The target is a HEAT repeat domain-containing protein from Streptomyces.

Target sequence: MTSHIAALVQQLDSKADESYDARAKLIWIGADAIPAVINGLPSLGGFGQLTAIEVFEKVGDPRCGPALIGLLDSDNPTVREWAAMAVASLEIYGAVGPLRRAYRACLERATPPDWTEPGGIRWALTELGARTPVVPPLTARLQPTTADNAPAGLQPTSPRSSTTWPTTPR

Starting minibinder sequence: DEERRRREADLEFAKSFLEKFAKSLSGLIPELEEAGVDPDEMVELIREQVPQFRENLRSNLASFRESRR

A model of the two together, with the target as the first chain:
């Protein structure tokens, strides 16, 4: 059982059909698979980790909480987002602090962000009954860019999104 | 057949990605409402996220097909 489970965990990093075959088998094994998935997690690439997160969510064993919290620091934004949603789905209330930190870090990135990660973290905090951090909301980007902040709010007649954001450095 | 199984796995991954995208949008809607964005403008802002979502899905699907540790 144990060495077979460890082999299934490594298979999560395989091609799509093999990875999802391993995912289904690990979910079928259930809670007995969770220690092996946790132990193998650092050796998996980004996709293998996404599939492992799905195993954690489907099995529902809270022992994966510390591993999921660790994934909030991943270099892969999709892994960070999926980990955030998983801790919320698993009701891991100890993740609220780490989630707030991940949200702030997400908002501080210089390039225009993929809204899915910040939206996902907000979803997770709401599901855990927590307030979002006090940092400026993502909608601040909807105002026209000026040297001074735009006066009073977003007007319905304002231009759509600002186009003055530099996207190609020289 | 093997090609059918591969396409089914790709669709399951895309389905998972879409479900996460929907949750992410639901996390943003209250912030847009607080900012006073009317419903028509909110739909337009969400539409603006679709190209980025598509690119993220394509990038992760390519990695999924070629996944190595």
């Amino acid at each position: 059982m144990t060495s077979h489970i460890a082999a299934l965990v490594q298979q999560l990093d395989s091609k799509a059909d093999e990875s999802y075959d391993a995912r289904a088998k690990l979910i079928w094994i259930g809670a007995d698979a969770i220690p092996a998935v946790i132990n193998g997690l650092p050796s998996l690439g980004g996709f293998g980790q996404l599939t492992a997160i799905e195993v954690f969510e489907k099995v529902g064993d809270p022992r994966c909480g510390p591993a999921l919290i660790g994934l909030l620091d991943s270099d892969n934004p999709t892994v960070r987002e999926w980990a955030a949603m998983a801790v919320a789905s698993l009701e891991i209330y100890g993740a609220v602090g780490p989630l707030r930190r991940a949200y702030r870090a997400c908002l501080e990135r210089a390039t225009p962000p993929d809204w899915t990660e910040p939206g996902g973290i907000r979803w997770a905090l709401t599901e855990l009954g927590a307030r979002t951090p006090v940092v400026p909301p993502l909608t601040a980007r909807l105002q026209p860019t000026t040297a001074d902040n735009a006066p009073a709010g977003l007007q319905p007649t304002s231009p759509r999104s600002s186009t003055t954001w530099p996207t190609t450095p020289r | 057949d093997e090609e059918r199984r591969r396409r089914e796995a790709d669709l399951e991954f895309a389905k998972s990605f879409l479900e996460k995208f929907a949750k992410s949008l639901s996390g943003l809607i209250p912030e847009l409402e607080e900012a006073g964005v009317d419903p028509d403008e909110m739909v337009e802002l969400i539409r603006e996220q679709v190209p980025q979502f598509r690119e993220n899905l394509r990038s992760n699907l390519a990695s999924f097909r070629e996944s190595r540790r």

All structures and binding outcomes here are computed predictions, with no affinity measurements behind them.

We begin with Gln49Glu in the binder's second helix, where the glutamine rests against the target's Trp115. This design is predicted to bind worse than the starting sequence, which remains our reference. The glutamate gains a hydrogen bond to Trp115, but the binder's Ser24 loses one to that residue's backbone, and packing on target Gly119 and Asp114 is lost too. A negative charge near Asp114 may unsettle this loop.

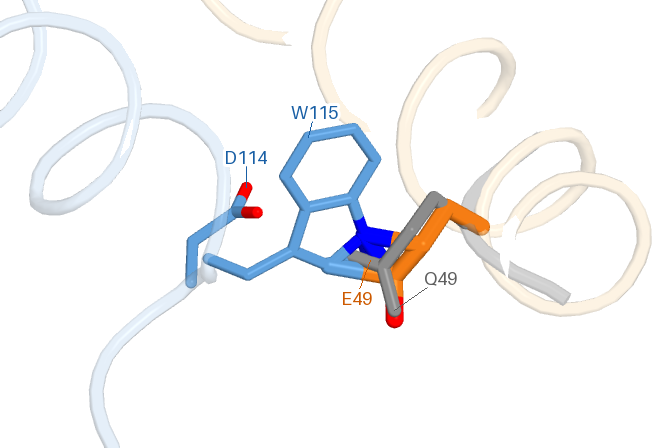
Gln49Glu beside target Asp114 and Trp115, with the old side chain gray, the new one orange and target residues blue. Dashes in these pictures mark polar contacts in a single prediction; only those that persist from model to model count as bonds in the text.

Next come Arg6Asn and Ala35Lys in the first helix and Glu41Lys in the second. Arg6 lies against target Asp17, close to the like charge of Lys15, while Ala35 grazes target Thr139 and Glu41 has no steady partner. Predicted affinity falls sharply. Asn6 hydrogen-bonds to the backbone of Asp17, Lys35 leans on Thr139, and Lys41 brushes target Leu142. These contacts offer no clear explanation, and we keep the reference.

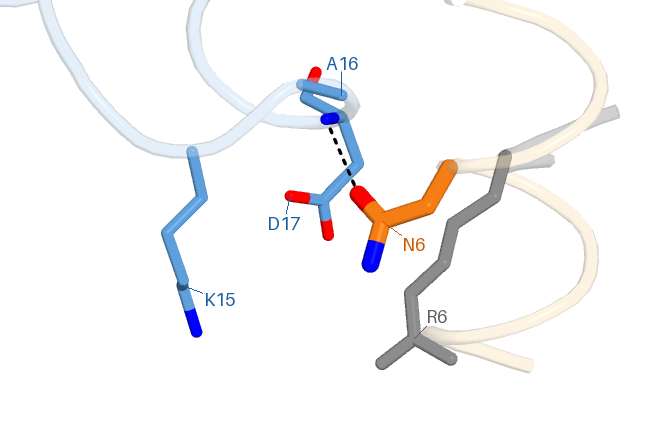
Arg6Asn with target Lys15, Ala16 and Asp17.

Now take Lys20Arg, Gln52Leu and Ser59Arg. Lys20, midway along the first helix, forms a salt bridge with target Glu57 and lies across Trp82 and Met85. In the second helix, Gln52 touches target Asp114 and Ser59 makes no lasting contact. Predicted binding is improved, and this becomes the reference. Arg20 keeps the lysine's partners, Leu52 reaches target Pro113 as well as Asp114, and Arg59 stays free. The binder's Ser24 also gains a hydrogen bond to target Glu81, while losing one to Trp115. Leucine on proline is a plausible nonpolar gain, but we cannot separate the three substitutions.

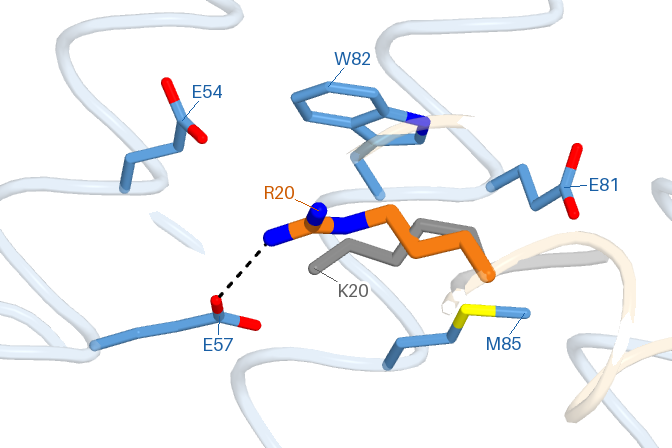
Lys20Arg among target Glu54, Glu57, Glu81, Trp82 and Met85.

The next design combines Arg20Gln, Ser24Asn and Glu41Lys. Arg20 holds the bridge to target Glu57, Ser24 hydrogen-bonds to target Glu81 and the Thr116 backbone, and Glu41 is unengaged. The result is a much poorer predicted binder, and we set it aside. Asn24 keeps the serine's bonds and Lys41 finds no partner. Gln20 still covers Trp82 and Met85 but cannot form a salt bridge. Losing that charge is a likely cost, even though the binder's Lys23 now pairs with Glu57.

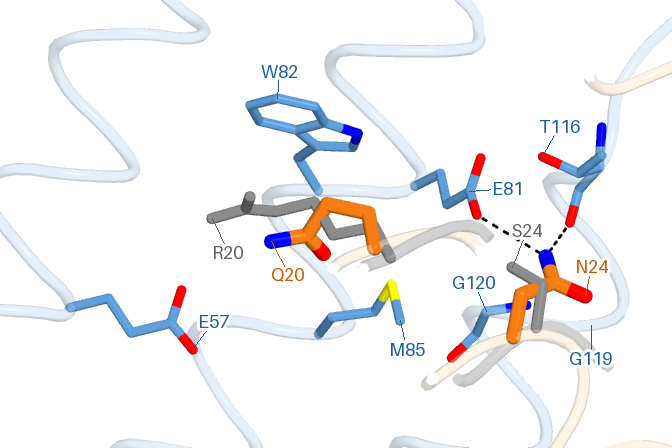
Ser24Asn and Arg20Gln near target Glu57, Glu81, Trp82, Met85 and Thr116.

With Ala9Ile, Ala35Tyr and Phe64Trp, three side chains grow. Ala9 sits on target Ala16 and Asp17, Ala35 on Thr139, and Phe64, late in the second helix, on Ala16, Tyr20 and Phe47. Together they are predicted to be harmful, so the reference stands. Ile9 and Trp64 keep the old partners, and Tyr35 adds a hydrogen bond to target Gln143. However, binder Arg6 leaves Asp17 and Ser24 releases Glu81. The extra bulk may keep the helices from settling as before.

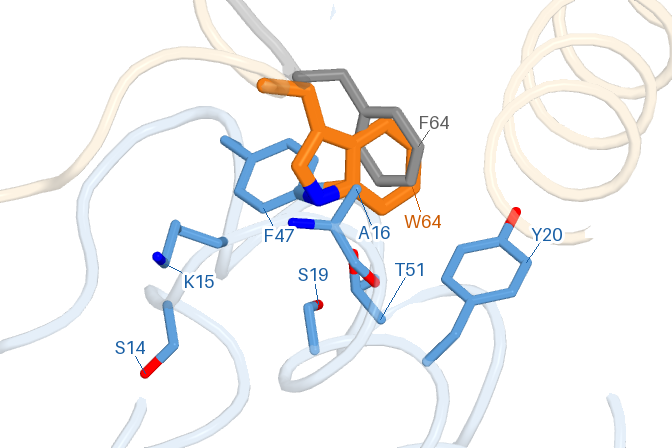
Phe64Trp with target Ala16, Tyr20 and Phe47.

What about Glu12Phe, Leu28Lys and Phe64Leu? In the first helix, Glu12 touches target Tyr20 and Leu28 touches Trp115, while Phe64 occupies the patch we just saw. Predicted binding is essentially unchanged, and the reference stays. The binder shifts, with Phe12 reaching target Arg23, Lys28 staying on Trp115, and Leu64 keeping Ala16 and Phe47 but leaving Tyr20. Binder Arg20 gains a bridge to target Glu54 as Ser24 loses its hydrogen bonds, so gains and losses may cancel.

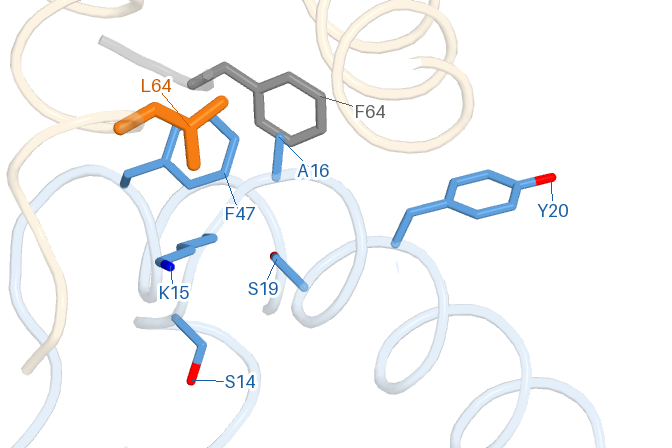
Phe64Leu with target Ala16, Tyr20 and Phe47.

We turn to Glu31Lys, Leu52Asn and Arg68Tyr. Glu31, late in the first helix, is salt-bridged to target Arg122. Leu52 covers target Pro113 and Asp114, and Arg68, near the binder's end, skims target Asp13. This design is predicted to bind far worse and is dropped. In a shifted pose, Lys31 turns to target Thr132 and Val135, Asn52 hardly reaches Asp114, and Tyr68 settles on the target's Ser14 to Ala16 stretch and Phe47. Reversing the charge opposite Arg122 probably hurts, as may the loss of leucine packing.

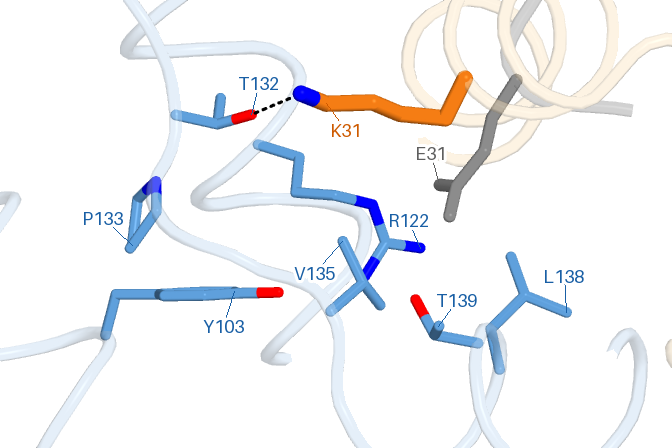
Glu31Lys near target Arg122, Thr132 and Val135.

Here is a single substitution, Ser67Met, at the tip of the second helix, where the serine touches target Phe47. Predicted affinity falls, leaving the reference in place. The binder moves, and the methionine finds no steady contact. Methionine can pack well on an aromatic ring, but in these surroundings the longer chain apparently does not fit.

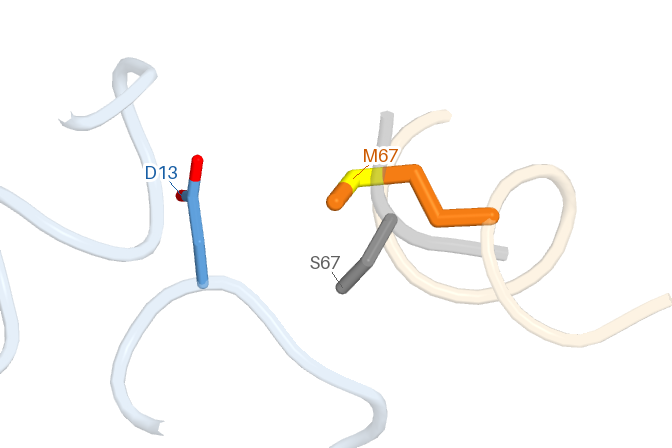
Ser67Met near target Asp13, with the old binder laid onto the new pose.

Consider Ser24Ala, Leu28Phe and Gln49Glu together. Ser24 bonds to target Glu81 and Thr116. Leu28 and Gln49 both lie on target Trp115, and Gln49 also hydrogen-bonds to the backbone there and at Pro113. Predicted binding is greatly reduced, so none is kept. Ala24 has no hydroxyl to bond with, Phe28 moves onto target Pro118, Gly119, Arg122 and Leu138, and Glu49 trades its backbone bonds for a salt bridge to target Arg141. The new contacts seem not to repay the lost hydrogen bonds.

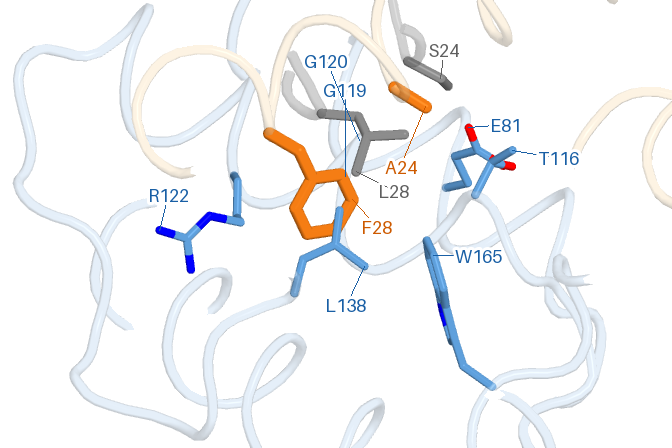
Ser24Ala and Leu28Phe near target Glu81, Thr116, Gly119, Arg122 and Leu138.

Now we have Arg20Glu, Ser24Val and Leu52Ile. The outgoing residues supply the bridge to target Glu57, the hydrogen bonds to Glu81 and Thr116, and the packing on Pro113 and Asp114, respectively. This is a far poorer predicted binder, and it is discarded. No reliable placement on the target emerges, so we have no new contacts to read. Plausibly, Glu20 is repelled by the target's glutamates, while valine brings a branched side chain and no hydrogen bonding to position 24.

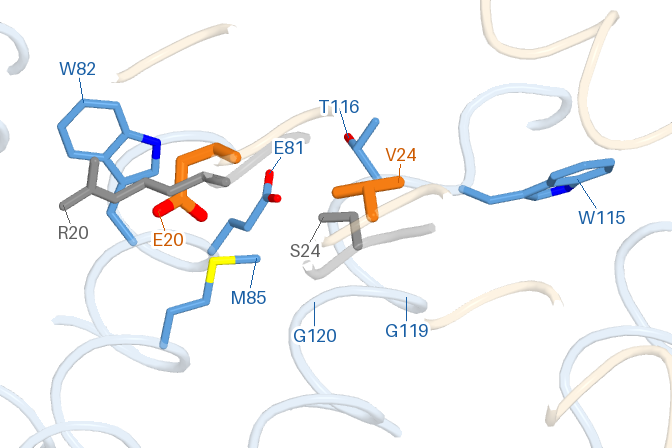
Ser24Val and Arg20Glu laid onto the earlier design's pose, near target Glu81, Trp82, Met85 and Thr116.

The following design carries Pro30Arg, Phe64Ile and Ser67Met. Pro30, in the first helix, has no regular partner. Phe64 touches target Ala16, Tyr20 and Phe47, and Ser67 touches Phe47. The combination is predicted to bind better and becomes the reference. The pose shifts, Arg30 bridges to target Glu127, and both Ile64 and Met67 lie on Phe47. Binder Arg5 now pairs with target Asp21, while Ala9 and the Phe13 backbone engage Tyr20. Methionine alone was predicted to be harmful, so context matters. Perhaps the smaller residue at 64 makes room for it, and removing proline may steady the helix.

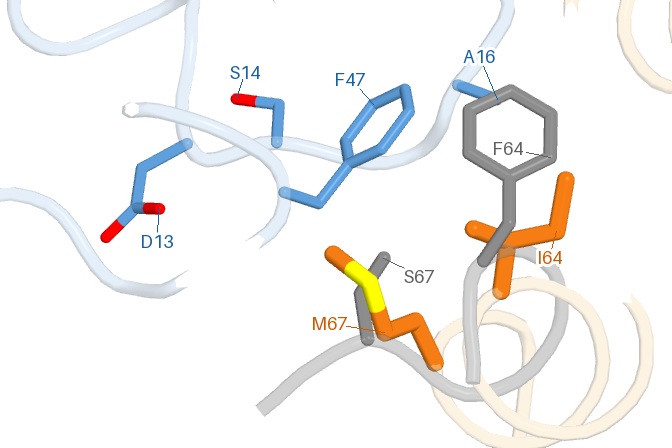
Ser67Met and Phe64Ile near target Asp13, Ser14, Ala16 and Phe47, with the old binder laid onto the new pose.

Gly27Asn changes a first-helix residue that only just reaches target Trp123. Predicted affinity rises, and we carry this design forward as the reference. Asn27 packs against Trp123 and hydrogen-bonds to target Thr126, while binder Arg30 gives up Glu127 to bond with Thr126 too. Here the gain belongs to one substitution, which probably fills a gap left by glycine and satisfies a polar neighbor.

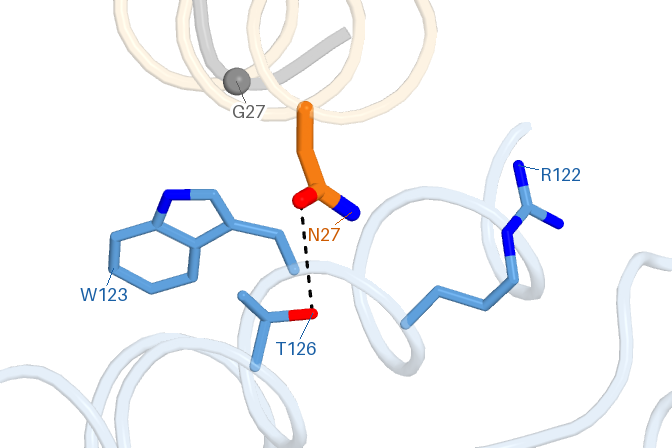
Gly27Asn with target Arg122, Trp123 and Thr126.

We return to Gln49Glu, with the glutamine now lacking any steady target contact. This time it is predicted to be harmless, though no help, and the reference keeps glutamine. The glutamate is also unengaged, although binder Asn56 loses a hydrogen bond to target Thr78. The earlier penalty probably depended on position 49 sitting against the Trp115 loop.

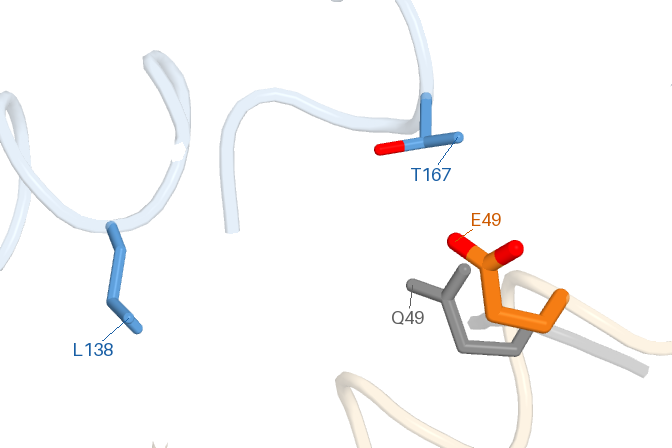
Gln49Glu with target Leu138 and Thr167.

Leu28Ala, Ala35Asp and Gly36Asn alter the end of the first helix and the loop after it, where none of the three old residues holds the target steadily. Predicted binding is much reduced, and we retain the reference. Asp35 grazes target Pro137 and the other two remain free, but the pose shifts. Binder Asn27, Asn56 and Arg59 lose their bonds to target Thr126, Thr78 and Asp114, respectively. The cause may be internal, since leucine can support helix packing and glycine permits tight turns.

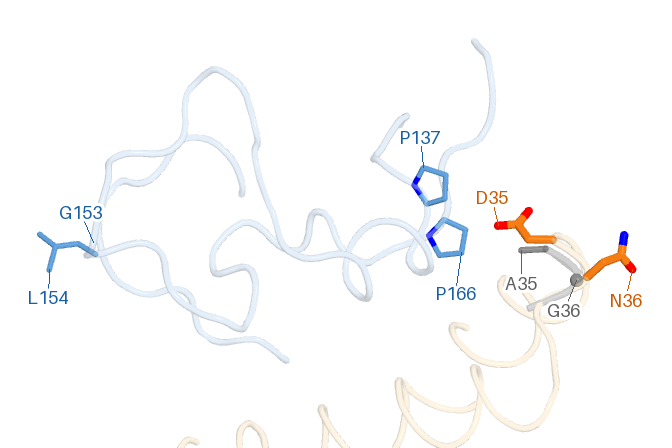
Ala35Asp and Gly36Asn near target Pro137, Gly153, Leu154 and Pro166.

Next are Ala9Val, Glu12Ser and Asn56Arg. Ala9 sits against target Ala16, Asp17 and Tyr20, and Glu12 lies on Tyr20 while bridging to target Arg23. Asn56, in the second helix, hydrogen-bonds to target Thr78 and Thr116. The set is predicted to be very harmful and is not adopted. Val9 keeps its partners, Ser12 loses Arg23, and Arg56 forms bridges to target Glu81 and Asp114. The binder moves, its Arg59 loses Asp114, and its Phe13 backbone releases Tyr20. The new salt bridges may come at the expense of the existing fit.

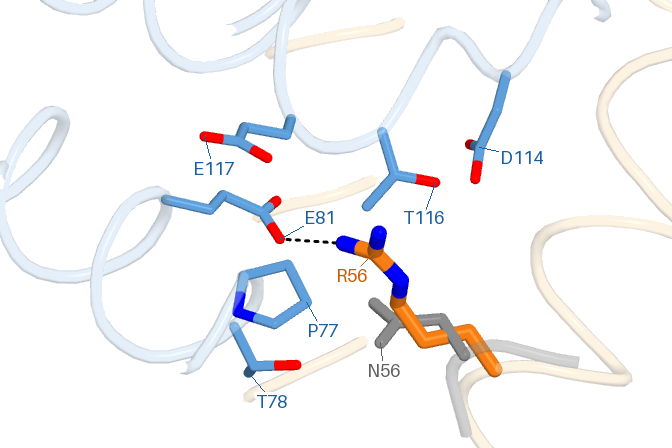
Asn56Arg among target Thr78, Glu81, Asp114 and Thr116.

Now consider Arg5Asn, Arg20Asn and Asn60His. Arg5, early in the first helix, bridges to target Asp17 and Asp21, and Arg20 to Glu54 and Glu57. Asn60, in the second helix, hydrogen-bonds to target Thr78. This design is predicted to bind much worse than the reference. His60 preserves its bond and Asn20 still touches Trp82 and Met85, but the salt bridges of both arginines vanish, which is the likeliest cost.

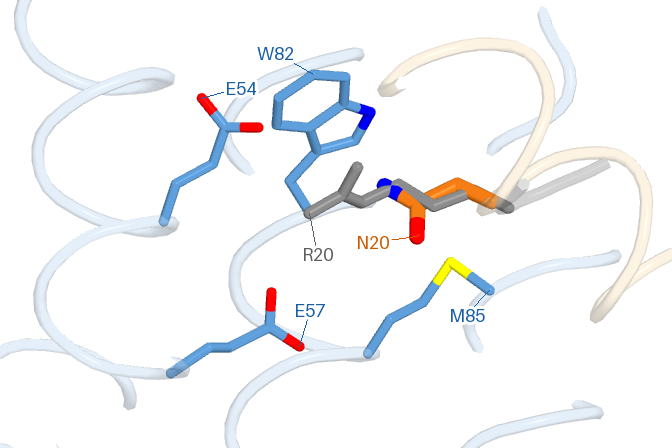
Arg20Asn with target Glu54, Glu57, Trp82 and Met85.

The best design overall is therefore the reference reached with Gly27Asn, which also carries Lys20Arg, Pro30Arg, Gln52Leu, Ser59Arg, Phe64Ile and Ser67Met. It has a confidently modelled interface and is predicted to bind far better than the starting sequence.

Final sequence: DEERRRREADLEFAKSFLERFAKSLSNLIRELEEAGVDPDEMVELIREQVPLFRENLRRNLASIREMRR

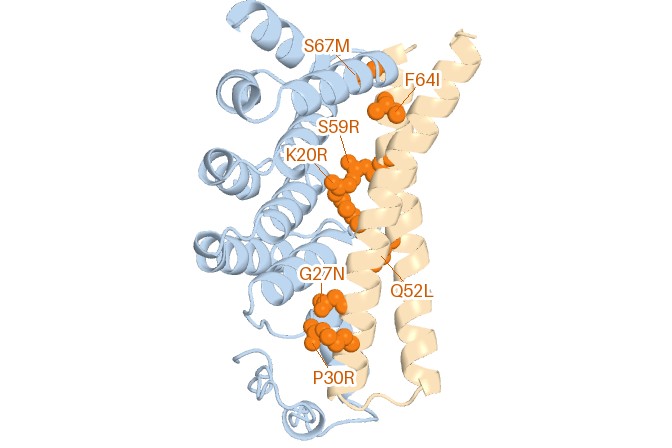
The whole final complex, with the target pale blue, the binder pale orange and side chains that differ from the start as orange spheres.

So what does this target want? The predictions favor a long, positive side chain at binder position 20, lying over target Trp82 and Met85 and reaching Glu54 and Glu57. Every design that removes this charge is a much poorer predicted binder, though each has other substitutions too. Around it, the first helix offers Arg5 to the target's aspartates, Glu12 and Glu31 to its arginines, and a hydrogen bond from Ser16 to Glu54. The aromatic Phe13 and Phe17, never varied here, cover the nonpolar surface around target Phe47, Leu50 and Trp82.

The clearest single predicted gain is asparagine at binder position 27, facing target Trp123 and Thr126. On the second helix, the predictions favor compact polar residues at 56 and 60 near target Thr78, arginine at 59 near Asp114, and nonpolar Ile64 with Met67 on Phe47, provided the methionine has suitable surroundings.

They argue against a positive charge at binder position 31, and against glutamate at 49 when it touches the target's Trp115 loop. Less directly, they discourage added bulk at 9, replacing Ser24, and disturbing the turn between the helices. An added contact is worth judging by what the rest of the interface gives up to make it.